# Edits to a helical minibinder against gamma-glutamylaminecyclotransferase

## The target surface and the starting design

The binder covered a patch of mixed character on its target, gamma-glutamylaminecyclotransferase from Neopterygii (ray-finned fishes): exposed aromatic side chains, a methionine, and charged residues of both signs. The enzyme belongs to a family that breaks down gamma-glutamyl compounds. The target chain, which may be one domain of the protein, was:

Target sequence: MRRLFPTTLGIFSFLLPATQMTHIFVYGTLKKGQPNHYRMLDSTKGNAKFLGCARTVEKYPLVIADKHNIPFLLNVPGEGQRVQGEIYSVDDPMLKFLDWFESCPQMYQRTQVLLEVEEWVGEGEGTPQVGGTTDAFVYSTTTYKPEWLQYPTFESYDAYGDHGLQYVTREDRGSD

The binder was a 64-residue minibinder with two helices at the interface:

Starting design: QPTEEEIEEFKKEFKEFYDAFKEKEAEAAESNPENGGKLSEEELEEFWAQWEKYEDEYFLLLGH

Folding the sequences together gives this model.
């Protein structure tokens, strides 16, 4: 029996660690059209480039919780729904800013997630096909109150959606 | 509005609290020879009580 499999590995991926770029999946207030998206565009913090849209391969509970109606992705794979979001390529300064903004690792942990690509506008070799999979990092949490697992789950977060849980921005929190 | 200094002081305190808790978890895992060591129900209740205070202040100061 003849098997004709082309050998695709004749060359190492000879990537010197040049500019380190990290793929980040965002599902909450950092998405386009959401209250904190402007932070992804702030070049004084670093650079982030939109690559496309994706959905988690595994289910996760995406809940709106806390008295400020914050979206949380709970790192409980297999529960909830497949979560829609956006993939960004970020440089090290932007990654440090996002870790700071998310209070990583205390409030959220940056963990790897497998995504099914729904749209891709990034360029270069290694571009995933629509319908294919790719890995990225996501800010999820294992530090959450047990009652959050009983909250409604979402496929997609919209701060302005008709769920009655209006997100309270930092500027609106506190006194008054 | 919180100042940058107030935010950084909060983050320092939050990190110290979190690191202390992770050390307690690791010590429990090592010192309990047969069951892998777990924090007591009382210790977890104390953690959640203190965690809730930091969580409230985090979202008050930083947003998300």
């Amino acid at each position: 029996m003849r098997r004709l499999f082309p050998t695709t590995l004749g060359i190492f991926s000879f990537l010197l660690p040049a500019t380190q770029m990290t793929h980040i999946f965002v599902y909450g207030t950092l998405k386009k059209g959401q209250p904190n998206h402007y932070r992804m565009l702030d070049s004084t913090k670093g650079n982030a480039k939109f690559l496309g849209c994706a959905r988690t391969v595994e289910k996760y509970p995406l809940v709106i919780a806390d008295k400020h109606n914050i979206p949380f992705l709970l790192n409980v794979p297999g529960e909830g729904q497949r979560v829609q979001g956006e993939i960004y390529s970020v440089d090290d300064p932007m990654l440090k800013f996002l870790d700071w903004f998310e209070s990583c690792p205390q409030m959220y942990q940056r963990t790897q997630v497998l995504l099914e690509v729904e749209e891709w506008v990034g360029e270069g070799e290694g571009t995933p096909q629509v319908g294919g999979t790719t890995d990225a990092f996501v800010y999820s949490t294992t530090t959450y109150k047990p009652e959050w697992l009983q909250y409604p789950t979402f496929e997609s977060y919209d701060a302005y959606g008709d769920h009655g849980l209006q997100y309270v921005t930092r500027e609106d929190r506190g006194s008054d | 509005q919180p100042t940058e200094e107030e935010i950084e002081e909060f983050k320092k305190e939050f990190k110290e609290f979190y690191d202390a808790f992770k050390e307690k978890e690791a010590e429990a895992a090592e010192s309990n020879p047969e069951n892998g060591g777990k924090l007591s129900e009382e210790e977890l209740e104390e953690f959640w009580a203190q965690w809730e205070k930091y969580e409230d202040e985090y979202f008050l100061l930083l947003g998300h």

All structures and outcomes described here were computed, and none was measured in the laboratory.

In the starting model, the binder's first helix lay against target residues Trp100, Gln106 and Met107, which Ile7, Lys11, Phe14 and Tyr18 contacted. The second helix supplied most of the interface. Its Phe47, Trp48 and Trp51 met the loop around Thr143 and Tyr144, Glu52 and Asp56 paired with Lys145 and Lys67, and Tyr58 and Phe59 reached Phe101, Met107 and Ile70. The C-terminal His64 lay beside Phe101 and Glu102.

## Trial 1: Phe47 to Arg

Phe47, on the binder's second helix, rested against the target's Thr143. The edit exchanged its aromatic ring for a long, positively charged chain. Predicted affinity for the target after Phe47 to Arg was reduced, and the starting design remained the current lead. The variant's pose was too uncertain for its contacts to be read. A likely reason is the loss of the hydrophobic ring beside Thr143.

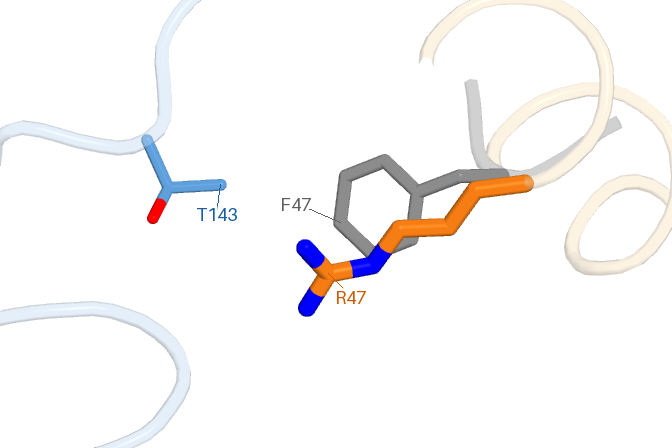
Phe47 (gray) and its replacement Arg47 (orange), laid onto the earlier pose, near target residue Thr143 (blue). Dashes in these pictures mark polar contacts in a single prediction; a bond that most other predictions lack is treated as absent in the text.

## Trial 2: Phe47 to Gln

The same phenylalanine was next replaced by glutamine, which is polar but uncharged. Record for Phe47 to Gln. Predicted outcome: loss of affinity. The current lead was kept. Again the pose was not reliable enough to show new contacts. Since a neutral side chain also fell short, charge alone probably does not account for the result at this position; the missing hydrophobic ring fits both trials.

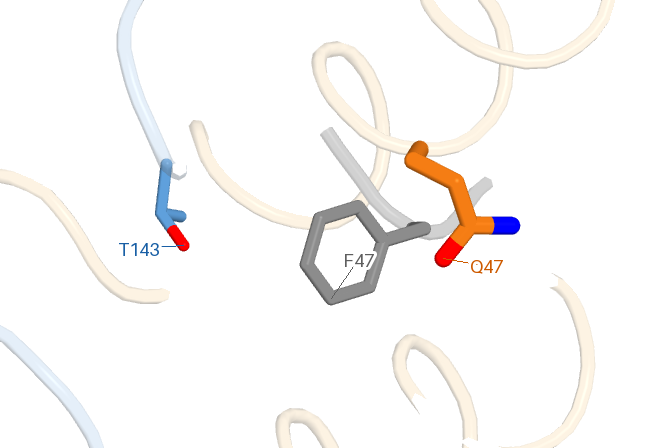
Phe47 to Gln, with target residue Thr143.

## Trial 3: Glu52 to Arg, Asp56 to Tyr, Leu60 to Lys, Leu61 to Glu

Four edits on the second helix were made together. Glu52 formed a salt bridge with the target's Lys145, and Asp56 formed one with Lys67. Leu60 only grazed Arg170, Arg173 and Gly174, and Leu61 made slight contact with Arg170. The complex formed by the target and the binder bearing these edits was predicted to be looser than with the current lead, which stayed in place. No trustworthy contacts could be read for the new residues. Removing two negative charges that faced lysines may have contributed, but the trial could not separate the four edits.

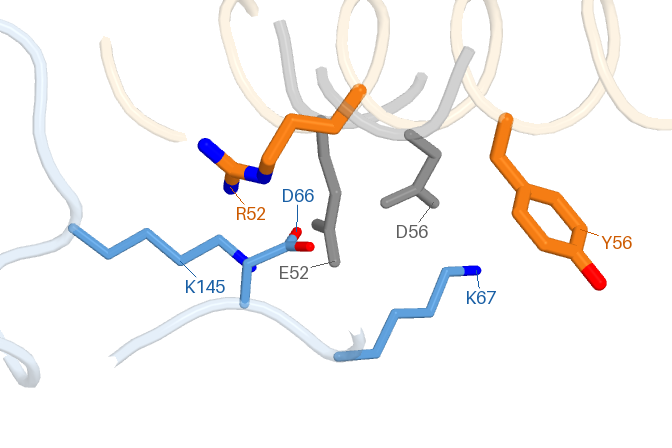
Asp56 to Tyr and Glu52 to Arg, laid onto the earlier pose, with target residues Asp66, Lys67 and Lys145.

## Trial 4: Leu60 to Gln

Leu60 was then edited alone, from a greasy side chain in light contact with Arg170, Arg173 and Gly174 to a polar one. With Leu60 to Gln applied, binding to the target was presumably enhanced, and by a large margin, so the edit was carried forward. In the model, the Gln60 side chain hydrogen-bonded to the backbone of Arg173 and lay against that residue. Tyr58 also gained contact with Glu102, and His64 a hydrogen bond to Thr29. The likely benefit was a side chain able to hydrogen-bond where leucine could not.

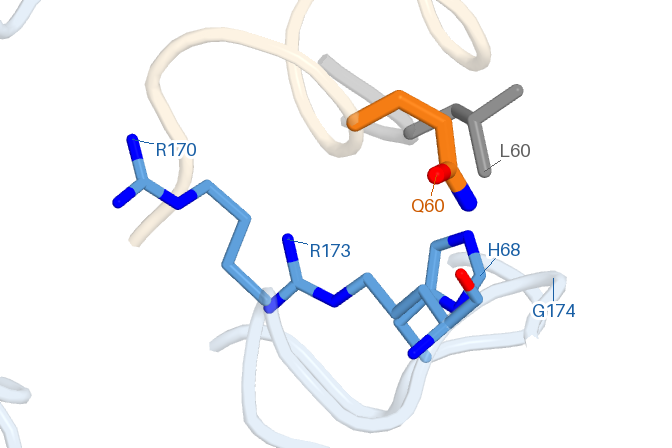
Leu60 to Gln, with target residues His68, Arg170, Arg173 and Gly174.

## Trial 5: Gln1 to Leu

Gln1, in the loop at the binder's N-terminus, made only marginal contact with the target's Arg170. The edit replaced its polar amide with a hydrophobic chain. The outcome of Gln1 to Leu for engagement of the target was, by prediction, a large loss, and the current lead was unchanged. Leu1 made no lasting contact with the target, and His64 lost its hydrogen bond to Thr29 and its contact with Glu102. The original contact was so slight that these changes do not fully explain the size of the drop.

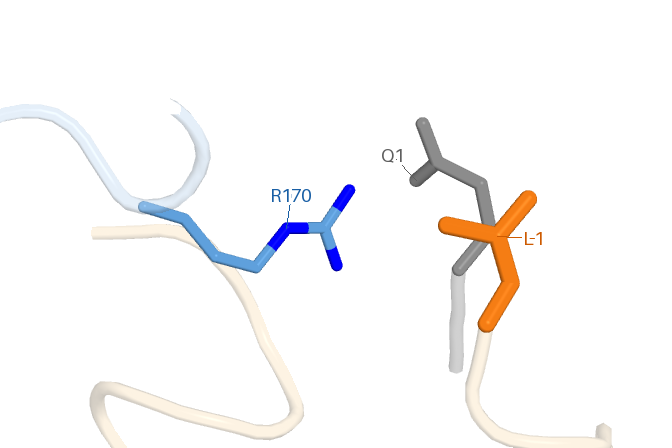
Gln1 to Leu, with target residue Arg170.

## Trial 6: Pro2 to Gln, Lys11 to Leu, Trp51 to Val, Asp56 to Phe

This trial combined four edits. Pro2 touched Arg170 only lightly. Lys11 lay along Trp100, its side chain hydrogen-bonded to that residue's backbone. Trp51 covered Met107 and Thr143, and Asp56 held its salt bridge with Lys67 despite lying near the like-charged Asp66. For this set, the model expected binding to fall sharply, and the current lead stood. The new contacts could not be read with confidence. The loss of the large Trp51 ring and of two charged side chains may have mattered, but their shares are unknown.

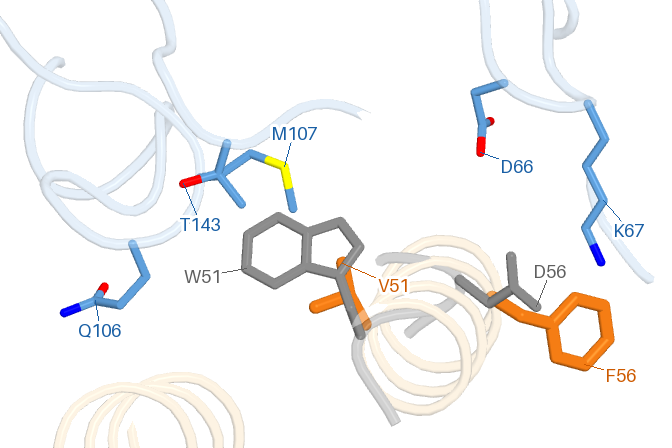
Trp51 to Val and Asp56 to Phe, laid onto the earlier pose, with target residues Asp66, Lys67, Gln106, Met107 and Thr143.

## Trial 7: Phe14 to Met, Lys15 to Gln, Ser31 to Asp, Leu62 to Gln

Phe14 contacted Gln106 and Met107, while Lys15 just reached Gln106. Ser31 had no lasting target contact. Leu62, near the end of the second helix, sat against Trp100. Predicted affinity for the target after these four edits was greatly reduced, and none was kept. The pose was again too uncertain to interpret. Placing a polar glutamine beside Trp100 is one plausible cause, though the trial did not isolate it.

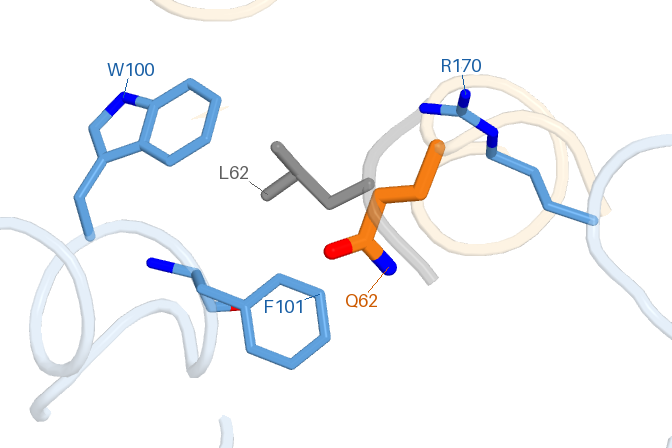
Leu62 to Gln, laid onto the earlier pose, with target residues Trp100, Phe101 and Arg170.

## Trial 8: Asp56 to Ser

Asp56 was edited alone here. It formed a salt bridge with Lys67 but also lay close to the negatively charged Asp66. Record for Asp56 to Ser. Predicted outcome: loss of affinity. The current lead kept its aspartate. Ser56 made only faint contact with Lys67. The likely cost was the lost charge pairing, which apparently outweighed any relief from the nearby Asp66.

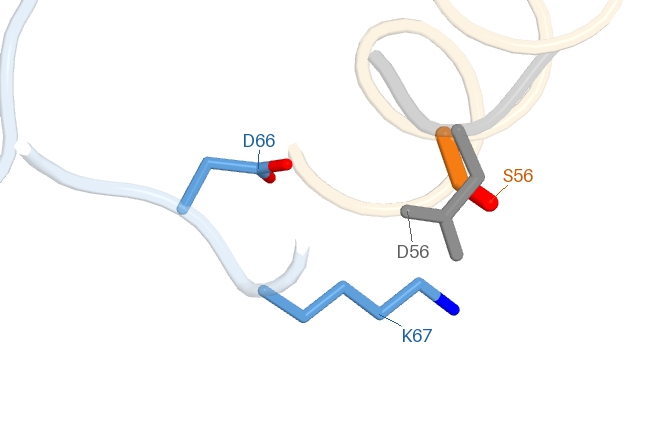
Asp56 to Ser, with target residues Asp66 and Lys67.

## Trial 9: Phe59 to Ile

Phe59 lay against Asp66, His68, Ile70, Phe72 and Arg173, and its backbone hydrogen-bonded to Arg173. The edit kept the position hydrophobic but removed the ring. The complex formed by the target and the binder bearing Phe59 to Ile was predicted to be much looser than with the current lead, which was retained. Ile59 touched only His68 and Ile70. His64 lost three interactions, with Thr29, Ile70 and Arg173, while Gly63 gained a backbone hydrogen bond to Tyr167. The smaller side chain probably left part of the surface uncovered in this background.

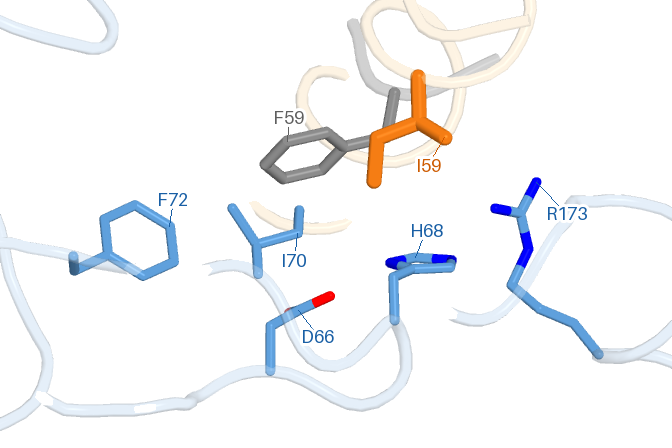
Phe59 to Ile, with target residues Asp66, His68, Ile70, Phe72 and Arg173.

## Trial 10: Phe14 to Leu, Glu55 to Arg, Tyr58 to Phe, Gln60 to Tyr

Before these edits, Phe14 met Gln106 and Met107. Glu55 contacted Met107 but sat near the like-charged Asp66. Tyr58 hydrogen-bonded to the backbone of Phe101 and lay against Glu102, Ser103, Met107 and Tyr108, and Gln60 engaged Arg173. With the four edits applied, binding to the target was presumably enhanced, and all four were carried forward.

Leu14 kept both earlier contacts. Arg55 formed a salt bridge with Asp66 and reached Phe72, Met107 and Trp148. Phe58 lost the hydrogen bond but kept its packing, and Tyr60 lay against Arg170, with a backbone hydrogen bond to it. Elsewhere, Lys11 gained a hydrogen bond to Ser103, while His64 exchanged contacts with Thr29 and Ile70 for a hydrogen bond to the backbone of Phe101. Replacing like charge with opposite charge near Asp66 may have helped, but the gain belongs to the group.

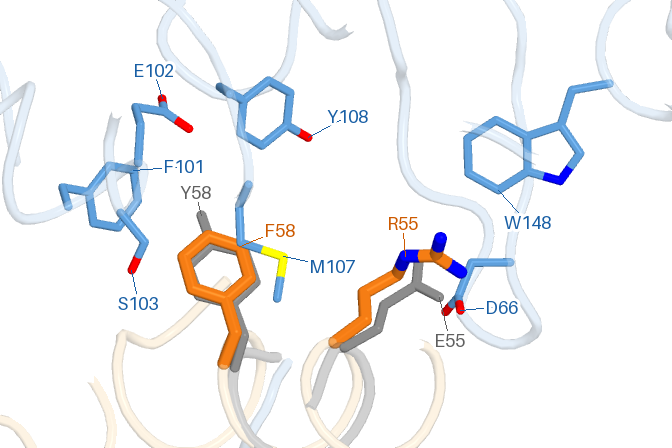
Tyr58 to Phe and Glu55 to Arg, with target residues Asp66, Phe101, Glu102, Ser103, Met107, Tyr108 and Trp148.

## Trial 11: Tyr18 to Trp

Tyr18, on the first helix, lay against Gln106. Tryptophan offered a larger aromatic surface. The outcome of Tyr18 to Trp for engagement of the target was, by prediction, no change, and the current lead kept its tyrosine. Trp18 held Gln106 and added Thr143, while Tyr60 gained contact with Asp176. The extra contacts brought no predicted benefit, and the model does not show why.

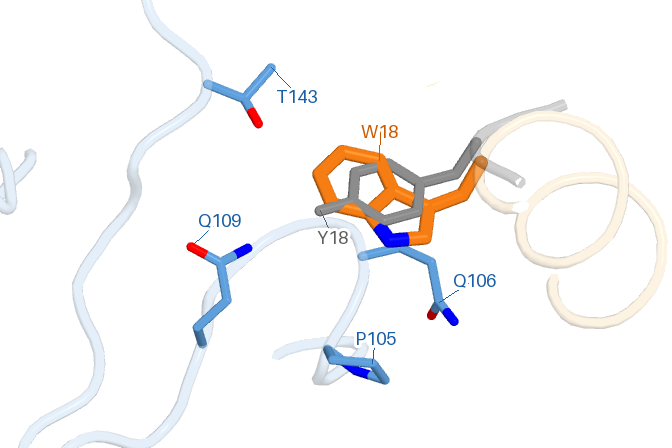
Tyr18 to Trp, with target residues Pro105, Gln106, Gln109 and Thr143.

## Trial 12: Phe59 to Ile

The edit of trial 9 was repeated in the new background, where Phe59 contacted Asp66, Ile70 and Phe72 but no longer His68. For Phe59 to Ile, the model now expected binding to rise, and Ile59 entered the current lead. It met Asp66, His68 and Ile70, giving up Phe72. The smaller hydrophobic side chain probably suited the altered surroundings better, although the contacts do not show which earlier edit made the difference.

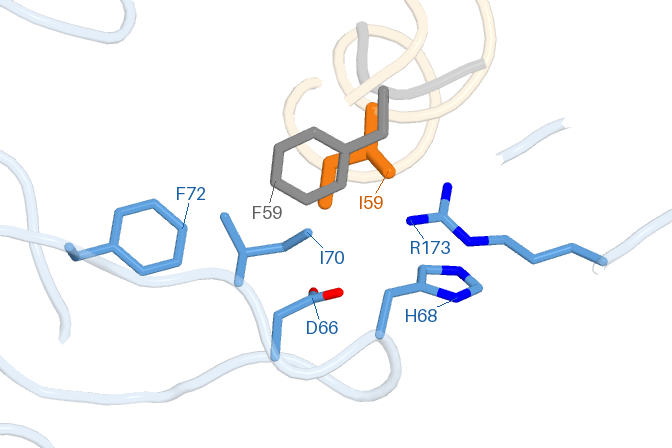
Phe59 to Ile, with target residues Asp66, His68, Ile70, Phe72 and Arg173.

## Trial 13: Lys11 to Glu

Lys11 lay along Trp100 and hydrogen-bonded to both its backbone and Ser103. The edit reversed its charge. Predicted affinity for the target after Lys11 to Glu was reduced, and lysine was retained. Glu11 kept a single hydrogen bond to Trp100, losing the packing and the link to Ser103. Those losses are the likely reason.

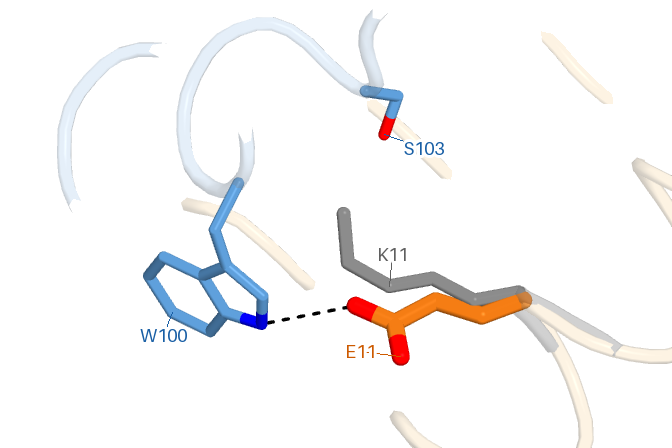
Lys11 to Glu, with target residues Trp100 and Ser103.

## Trial 14: Arg55 to Gln

In the current lead, Arg55 lay against Met107 and Trp148, and its earlier salt bridge with Asp66 was no longer seen. Record for Arg55 to Gln. Predicted outcome: no change in affinity. Arginine was kept. Gln55 preserved both contacts, which suggests that the positive charge contributed little in this background.

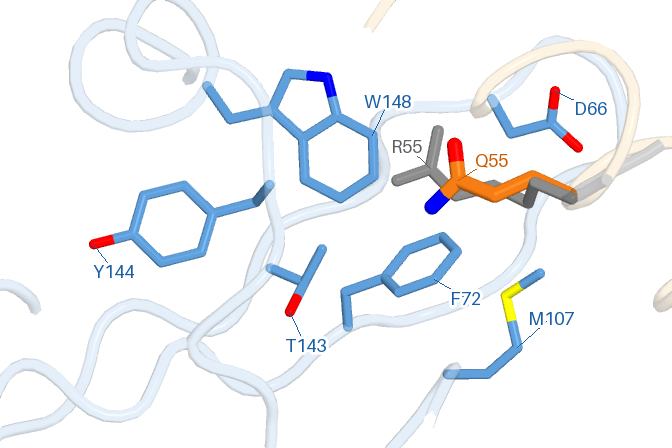
Arg55 to Gln, with target residues Asp66, Phe72, Met107, Thr143, Tyr144 and Trp148.

## Trial 15: Gly63 to Asn

Gly63, in the C-terminal loop, offered a backbone hydrogen bond to Arg39. The complex formed by the target and the binder bearing Gly63 to Asn was predicted to be looser than with the current lead, so glycine stayed. Asn63 preserved that hydrogen bond and even gained contact with Arg170. The contacts therefore do not explain the loss.

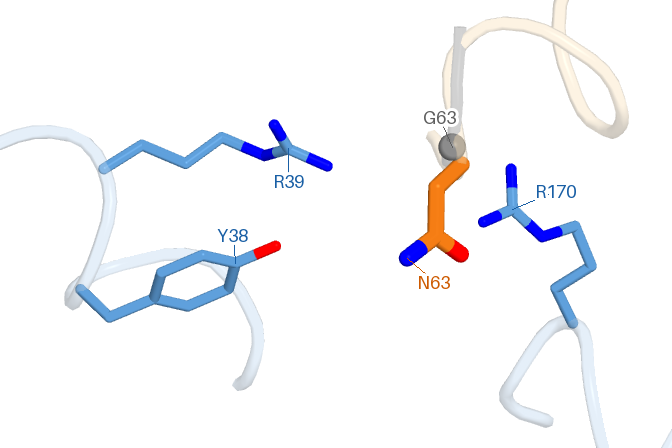
Gly63 to Asn, with target residues Tyr38, Arg39 and Arg170.

## Trial 16: Arg55 to Tyr

Arg55, still resting on Met107 and Trp148, was exchanged for an aromatic residue. With Arg55 to Tyr applied, binding to the target was presumably reduced, and the edit was not adopted. Tyr55 turned to His68 and Phe72 instead. Trp51 lost contact with Gln106, and Ile59 with Asp66. Losing the contacts that both arginine and glutamine had made is the likely cause.

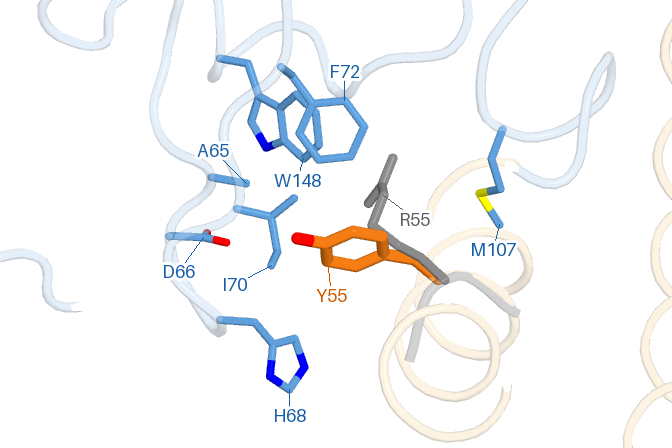
Arg55 to Tyr, with target residues Ala65, Asp66, His68, Ile70, Phe72, Met107 and Trp148.

## The final design

The lead from trial 12 was the overall best, with predicted binding far better than that of the starting design. It carried Leu14, Arg55, Phe58, Ile59 and Tyr60.

Final design: QPTEEEIEEFKKELKEFYDAFKEKEAEAAESNPENGGKLSEEELEEFWAQWEKYRDEFIYLLGH

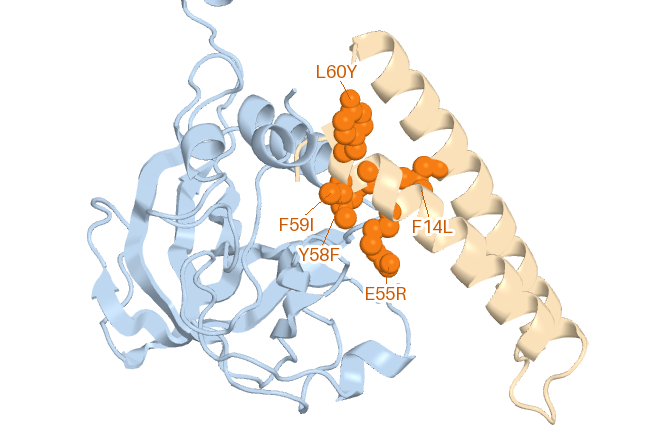
The whole final complex, with the target in pale blue, the binder in pale orange, and side chains that differ from the start as orange spheres.

## What this target wants from a binder

The predictions favored a hydrophobic second helix framed by well-placed polar and charged groups. Position 47 wanted phenylalanine against Thr143, since both arginine and glutamine lowered predicted affinity. Trp51 and Leu62 covered Met107 and Trp100 in the final model; replacing them coincided with large losses, but only within groups of edits.

Charge mattered locally. Position 56 favored aspartate facing Lys67, and position 11 favored lysine over glutamate beside Trp100 and Ser103. Position 55 accepted arginine or glutamine, both of which reached Met107 and Trp148, but not tyrosine.

Near Arg170 and Arg173, position 60 favored glutamine over leucine; tyrosine also served there, though it arrived with other edits. Position 59 needed a hydrophobic residue suited to its neighbors: isoleucine was poor in one background and favorable in another, so such an edit merits retesting once the surroundings change.

At the chain ends, the predictions advised against leucine at position 1 and asparagine at position 63, for reasons the contacts leave unclear. Added contact was no guarantee of a gain, as Trp18 and Asn63 both showed.